The target was the phage tail assembly chaperone protein, TAC: MQILKISIPELDKKPFQVPTSNKNVKEMYRYQLAVATLTNNITDENYAEQSLKLMDTSFDYLKDVLKLTDKQIKIIDEEMDLDGMQKIINKVSARLMGMSEEEADSLDSEETEAGE

The starting antibody Fv, numbered sequentially along each chain, was: VH: QVQLQQPGAELVRPGASVKLSCKASGYAFNFYYMNWFKQRPDQGLEWIGRINVFFGFTHYNQKFKDKAILTVDRSSSTAYMQLSSLTSEDSAVYYCTRGKPYGVFDNRVSYWGQGTSVTVSS VL: DVVMTQTPLSLPVSLGDQASISCRSSQTLQHSSGFTSSHWYLQKPGQSPKLLIYKVSNRYSGVPDRFSGSGSGTDFTLKISRVEAEDLGVYFCSQTFFVRITFGGGTKLEIK

Predicted complex (target, then binder):
């Protein structure tokens, strides 16, 4: 069983230690299925409720896989926007799907020079 | 460089089905959503849906849920859209577009195929 | 669904003029975290759309600085400070609040 070292310097100077255990792989699959289910249920009437559920599900996923402390959750919640949180989600998911750290870091790179 | 290669045109009969292809190159195909759009001059651009290439999960615009089926062949880096029960209303240009890496918060698209012109004629 | 209403439908200009295109959404596109999911595309004749501006005011890679975007909430504007021949075509505003994507009806920028 491989243990991934995932660097997220915004949350911790030390890399996160994430085993490729059945538990963590199942959490990544559960997250992707939950995202698909919640986004398929969005209507004009329930938009705010479903948006909150998607945010809560995303926090639960990161908390469980990275074993986030309350301080680290607070950093994501209070010091990041949705783009920042989405980059972390993408990196963690890509690493669990077998992508190297260098490849996972490059997923969003084509837009960084043009925007924020 | 990112490329999305689509056939230029398809001529089809009413009531038939067509399967449109979109061959991707120049990026990690399995880690990005693929979106599809319909464009007619009088209706503008309409989002048909997207597919999570790695997991196969789809999300459709309700208008198209009984019209379109999105699939992928990961081994050939090719996305497909099958359109069924074709009528003259389905005559349009259809684009495949690369979305963002997997996430729910930002589904904007930046790379577009050249489009396939579908003509439904009796 | 979120409706994007664009004005004008046609915008005749002379080369070198300033151009301004407006877009209004049927609901706010602004997230409480400051993220706003409004974008602009240009489609030249015979071409697919190309991304110009994302998240209201960010120029996509390779887009000249004569293009600028602004707005908040439900009201968004694209400005071209000095129109060049290569800028002619149809401009679309777009929203991507979560998964759903909708486009405005388009504004044709054309020579007087």
């Amino acid at each position: 069983m491989q243990i991934l070292k995932i660097s997220i310097p915004e949350l911790d100077k030390k890399p996160f230690q994430v085993p490729t255990s059945n538990k963590n792989v199942k959490e990544m699959y559960r997250y992707q299925l939950a995202v698909a289910t919640l986004t398929n249920n969005i209507t004009d009437e329930n938009y705010a409720e479903q948006s909150l559920k998607l945010m809560d599900t995303s926090f639960d996923y990161l908390k469980d896989v990275l074993k986030l402390t309350d301080k680290q959750i607070k950093i994501i919640d209070e010091e990041m926007d949705l783009d920042g949180m989405q980059k972390i989600i993408n990196k963690v998911s890509a690493r669990l799907m077998g992508m190297s750290e260098e490849e996972a870091d490059s997923l969003d790179s084509e837009e960084t020079e043009a925007g924020e | 460089q990112v490329q999305l290669q689509q056939p230029g045109a398809e001529l089809v009969r009413p009531g038939a089905s067509v399967k449109l292809s979109c061959k991707a190159s120049g990026y990690a195909f399995n880690f990005y959503y693929m979106n599809w759009f319909k464009q007619r001059p009088d209706q503008g651009l309409e989002w048909i849906g997207r597919i999570n290439v790695f997991f196969g999960f789809t999300h459709y615009n309700q208008k198209f849920k009984d019209k379109a089926i999105l699939t992928v062949d990961r081994s050939s880096s090719t996305a497909y859209m099958q359109l069924s029960s074709l009528t003259s209303e389905d005559s349009a240009v259809y684009y495949c577009t690369r979305g963002k890496p997997y996430g729910v918060f930002d589904n904007r698209v930046s790379y577009w195929g050249q489009g396939t012109s579908v003509t439904v004629s009796s | 669904d979120v409706v994007m209403t664009q004005t004008p439908l046609s915008l005749p200009v002379s080369l070198g003029d300033q151009a301004s295109i407006s877009c209004r959404s049927s609901q706010t596109l602004q997230h409480s975290s400051g993220f706003t999911s409004s974008h602009w595309y240009l489609q030249k004749p015979g071409q697919s759309p190309k991304l110009l501006i994302y998240k209201v005011s960010n120029r996509y890679s390779g887009v000249p600085d004569r293009f600028s975007g602004s707005g908040s909430g439900t009201d968004f504007t694209l400005k071209i400070s000095r129109v060049e021949a290569e800028d002619l075509g149809v401009y679309f505003c777009s929203q991507t609040f979560f998964v759903r994507i909708t486009f405005g009806g388009g504004t044709k920028l054309e020579i007087k």

All structures and binding effects described here were predicted by a model, and none was measured in an experiment.

## Step 1: H:Y32M

In CDR-H1, H:Y32 rested against target L107 and hydrogen-bonded to its backbone (H: and L: mark the heavy and light chains, and target residues have no prefix). With methionine there, predicted binding was unchanged from the reference, the best design so far. Methionine kept the packing without the hydrogen bond, suggesting that this bond mattered little.

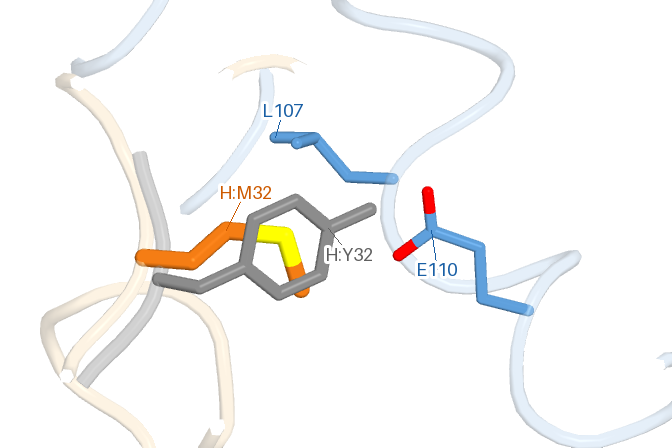
H:Y32M near L107 and E110, with the old side chain in gray, the new one in orange and target residues in blue. The close-ups each come from a single predicted structure, whose polar contacts are dashed; the text counts only contacts that most of the models share.

## Step 2: H:R98T

H:R98 formed a salt bridge with E110. Replacing it with threonine was computed to be neutral. Threonine made no lasting contact, but H:K100 and H:R108 switched their salt bridges from E111 to E110, which may have compensated.

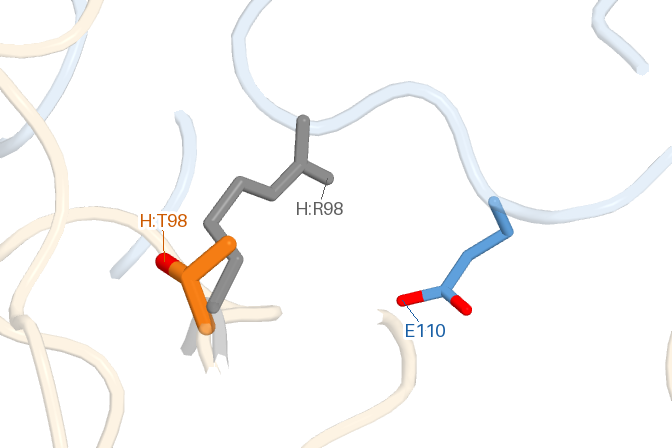
H:R98T beside target E110.

## Step 3: L:S61D

L:S61 only grazed E110 and A114. An aspartate in its place had no clear predicted effect. It formed no stable contact, so the added charge probably stayed clear of the target.

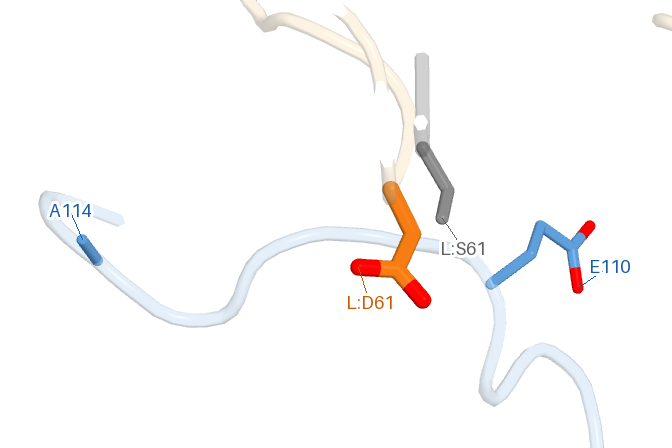
L:S61D with target E110 and A114.

## Step 4: H:V104I/L:F98S

H:V104 brushed Q86, while L:F98 nestled against I42, Y47 and S51. The variant with isoleucine and serine at these respective positions underperformed in silico and was dropped.

H:I104 reached V35 and L54 and made a backbone hydrogen bond to Q86, but L:S98 merely skimmed I42. Losing the aromatic ring plausibly outweighed the new packing, although neither replacement was tested alone.

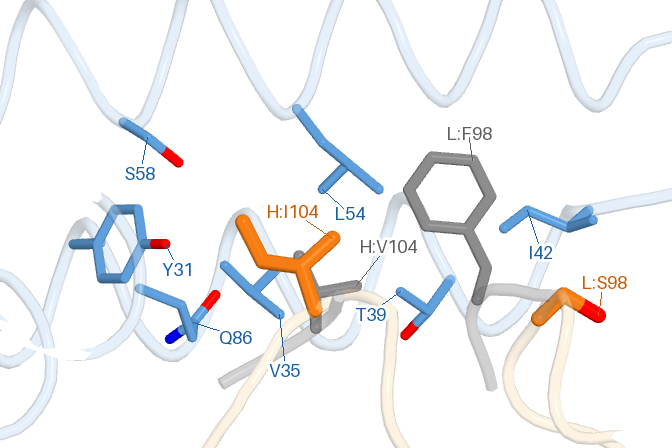
H:V104I/L:F98S among target Y31, V35, T39, I42, L54, S58 and Q86.

## Step 5: L:Q30E

L:Q30, in CDR-L1, had no persistent partner on the target. Glutamate left predicted binding where it was. It found no partner either, as might be expected outside the interface.

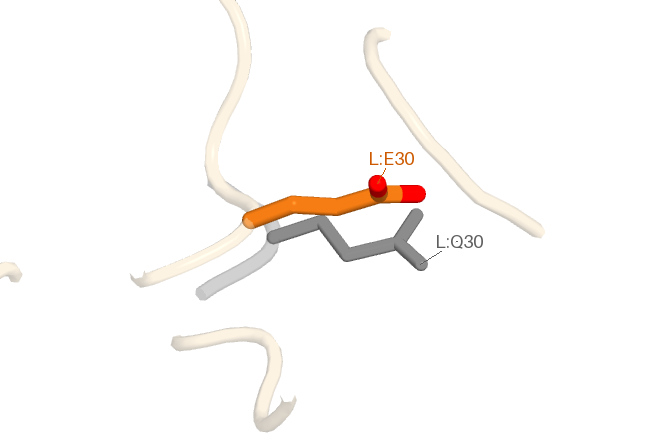
L:Q30E, with no target residue near enough to draw.

## Step 6: H:Y111F

This replacement removed the hydroxyl from H:Y111, which lay against E110. The variant performed like the reference in silico. Phenylalanine hardly reached E110 and H:P101 lost its packing with N90, but H:S110 gained a hydrogen bond to E111, perhaps evening things out.

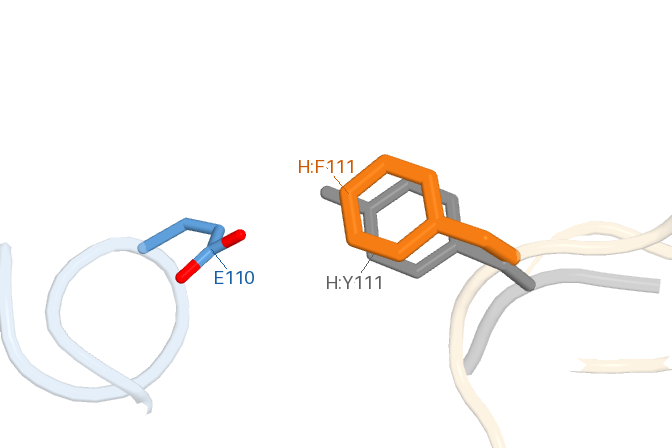
H:Y111F next to target E110.

## Step 7: L:Y54H

The framework residue L:Y54 hydrogen-bonded to the backbone of E111. The predicted effect of histidine was neutral. The shorter side chain kept only a glancing contact with E111, so this bond also appeared dispensable.

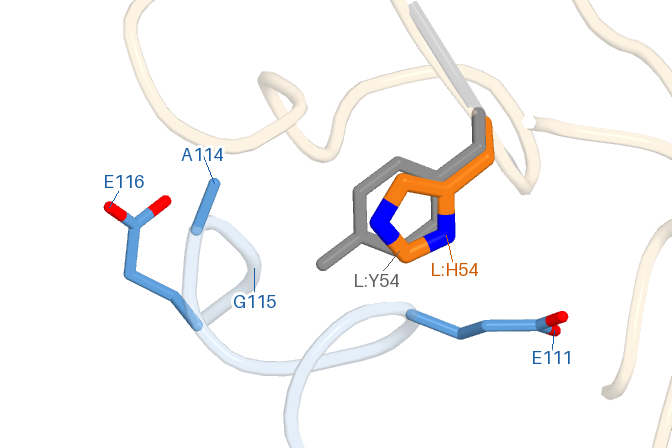
L:Y54H with target E111, A114, G115 and E116.

## Step 8: H:F105G/L:F98A

Two aromatic rings were removed together. H:F105 had packed against M55, L82 and Q86, with a backbone hydrogen bond to Q86, and L:F98 had covered I42, Y47 and S51. Predicted binding was reduced, and the starting design remained the reference.

Glycine scarcely met L82 and Q86, and alanine held only Y47. The binder shifted, with H:F55 and H:Y102 both leaving M97. The rings probably helped seat the antibody, though their separate contributions could not be resolved.

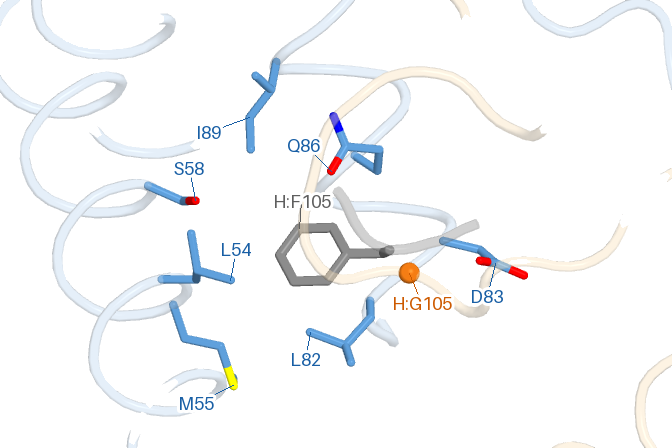
H:F105G amid target L54, M55, S58, L82, D83, Q86 and I89.

## Step 9: H:F31Y

H:F31 lay against M97 and M99, and tyrosine added a hydroxyl to its ring. Predicted binding improved, making this variant the reference.

H:Y31 kept both methionine contacts and hydrogen-bonded to the backbone of M97. Nearby, H:Y32 gained a hydrogen bond to the backbone of D108, and H:K100 packed against that residue. The likely benefit was a polar attachment added at no cost to hydrophobic packing.

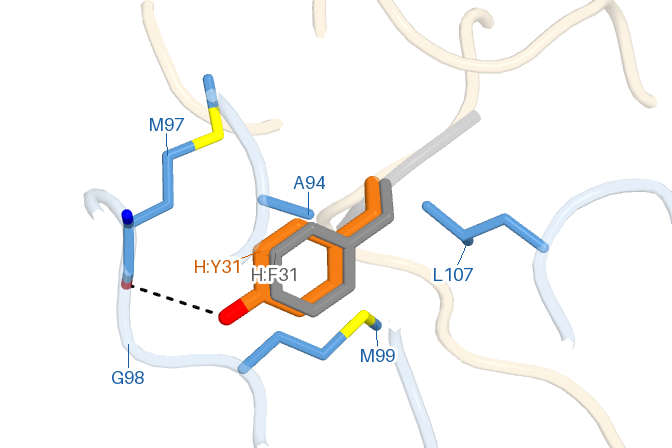
H:F31Y with target A94, M97, G98, M99 and L107.

## Step 10: H:H59E

In the new reference, H:H59 of CDR-H2 touched N40 and hydrogen-bonded to it. Glutamate was computed to be favorable and was carried forward.

H:E59 lay along A36, T39 and N40 and hydrogen-bonded to T39. The backbones of H:T58 and H:Y60 gained hydrogen bonds to N40, and H:V104 met V35. A flexible side chain ending in a good hydrogen-bond acceptor may have let the loop fit this helix more closely.

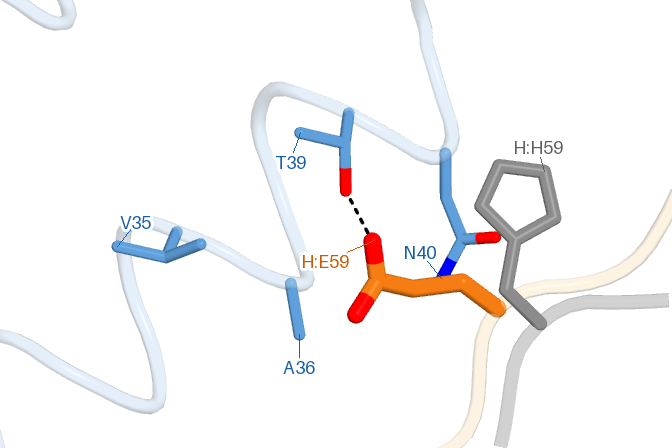
H:H59E alongside target V35, A36, T39 and N40.

## Step 11: H:Y102S

H:Y102, in CDR-H3, leaned on M97. Shrinking it to serine left predicted binding unchanged, so the reference stood. Serine instead contacted N90 and hydrogen-bonded to it, while L:S33 gained D81 and L:F35 lost L82. These gains and losses seem to have roughly cancelled.

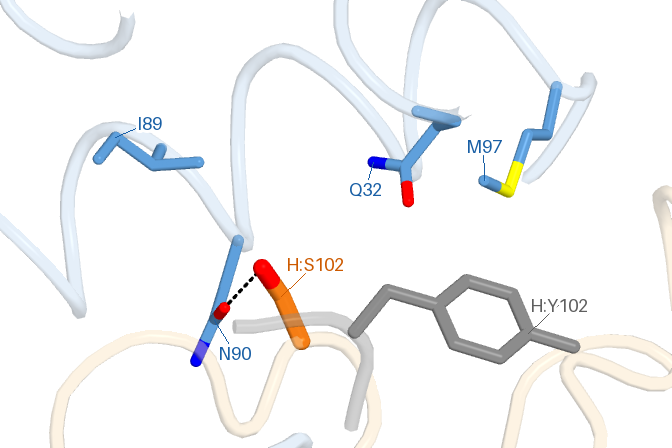
H:Y102S with target Q32, I89, N90 and M97.

## Step 12: H:Y102S/H:V104T

The same serine was now paired with a threonine two positions along. In the reference, H:Y102 touched M97, and H:V104 sat against target Y31, V35 and L54. The pair outperformed the reference in silico by a large margin, and both replacements were kept.

H:S102 stayed on M97, while H:T104 packed against Q86 and hydrogen-bonded to N90. Between them, the backbone of H:G103 gained hydrogen bonds to target Y31, Q32 and Q86. Some contacts with N40 and M55 were lost.

The smaller serine and more polar threonine probably let the loop settle with its backbone facing these polar side chains. Since serine alone had been neutral, threonine was needed for the gain, but whether it would have sufficed alone was not tested.

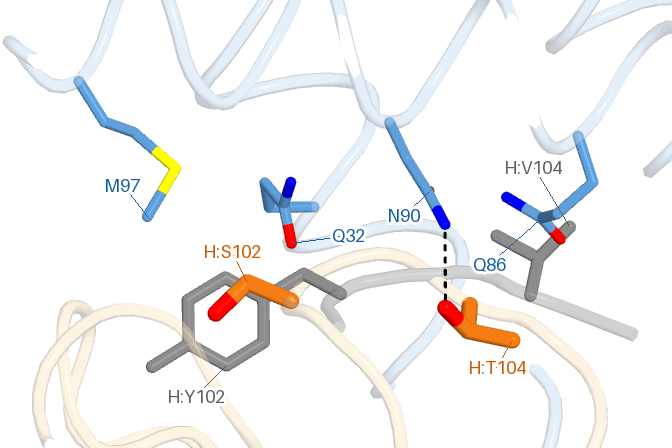
H:Y102S/H:V104T with target Q32, Q86, N90 and M97, the old binder overlaid on the new pose.

## Step 13: L:R100I

L:R100 hydrogen-bonded to the backbones of T39 and I42 and rested on I42. Isoleucine was not expected to alter affinity and was not kept. It lost those bonds and only grazed I42. A new salt bridge between H:R98 and D108 may have offset the loss.

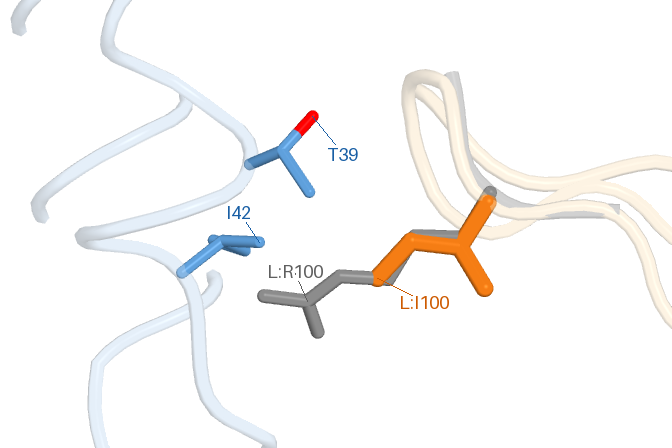
L:R100I beside target T39 and I42.

## Step 14: L:R59H

L:R59 made only faint contact with G115. Histidine was computed to make no real difference. Its contact with T112 was just as faint, consistent with a peripheral position that contributed little.

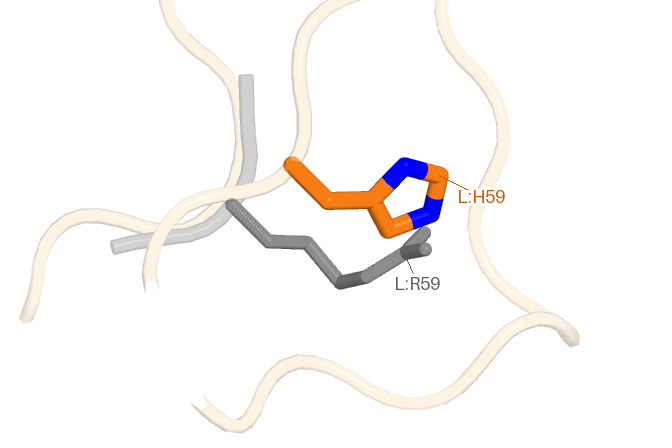
L:R59H, with no target residue close enough to show.

## Step 15: H:F57D/L:F35Y

H:F57 covered Q32, L33 and A36. L:F35 packed against S51, L54, M55 and L82, and its backbone hydrogen-bonded to Y47. With aspartate at the first position and tyrosine at the second, the predicted effect was negative, and the pair was discarded.

H:D57 barely reached A36, L:Y35 lay against L82 and D83, and H:Y31 lost its hydrogen bond to M97. A charge and a hydroxyl may each have been poorly suited to these largely nonpolar patches, but either or both could have been responsible.

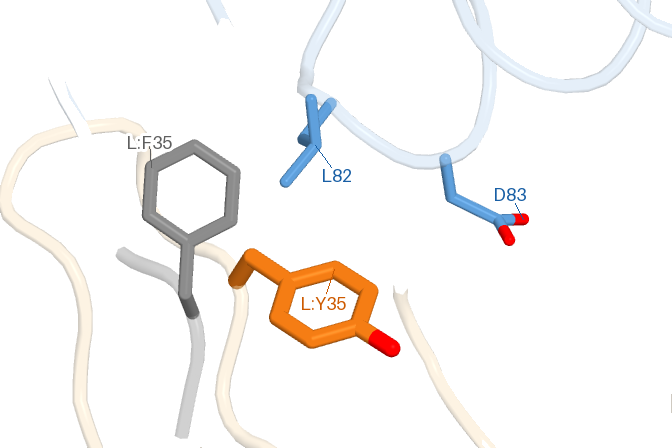
L:F35Y with target L82 and D83, the old binder overlaid on the new pose.

## Step 16: L:Y60N

L:Y60 lay against E110 and E111. With asparagine, predicted binding was about the same, and the reference was retained. Asparagine had no steady contact, and the salt bridges from H:R98 to E110 and from H:R108 to E111 disappeared. This again suggested that individual contacts with these glutamates counted for little.

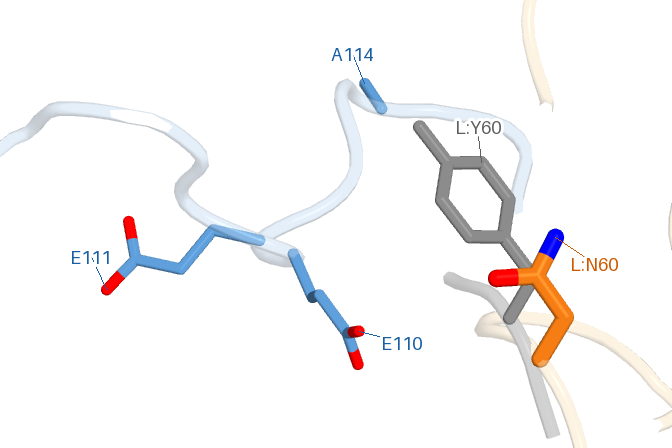
L:Y60N near target E110, E111 and A114.

## The final design and its lessons

The best design came from step 12 and carried H:F31Y/H:H59E/H:Y102S/H:V104T. Its predicted binding was greatly improved over the start, and its interface was modelled with confidence.

Its sequence was: VH: QVQLQQPGAELVRPGASVKLSCKASGYAFNYYYMNWFKQRPDQGLEWIGRINVFFGFTEYNQKFKDKAILTVDRSSSTAYMQLSSLTSEDSAVYYCTRGKPSGTFDNRVSYWGQGTSVTVSS VL: DVVMTQTPLSLPVSLGDQASISCRSSQTLQHSSGFTSSHWYLQKPGQSPKLLIYKVSNRYSGVPDRFSGSGSGTDFTLKISRVEAEDLGVYFCSQTFFVRITFGGGTKLEIK

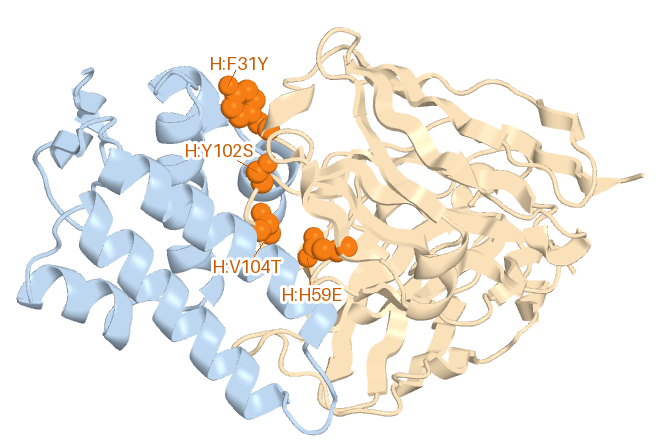
The whole final complex, with the target in pale blue, the binder in pale orange and side chains that differ from the start as orange spheres.

Against TAC, the predictions favored well-placed hydrogen bonds surrounded by aromatic packing. That meant tyrosine at H:31 to cover M97 and M99 while bonding to the backbone, and glutamate at H:59 to engage T39. In CDR-H3, they favored the small residues H:S102, H:G103 and H:T104 together, offering backbone groups and a hydroxyl to target Y31, Q32, Q86 and N90.

The aromatic packing came from H:F54 on M97, H:F55 and H:F57 along the helix bearing Q32, L:F97 and L:F98 around I42 and Y47, and H:F105 and L:F35 near L54. Every variant with reduced predicted binding had swapped at least one of these rings for a small or charged residue. Such swaps looked best avoided, though each was tested only as part of a pair. Replacements facing E110 and E111 were tolerated but brought no predicted gain.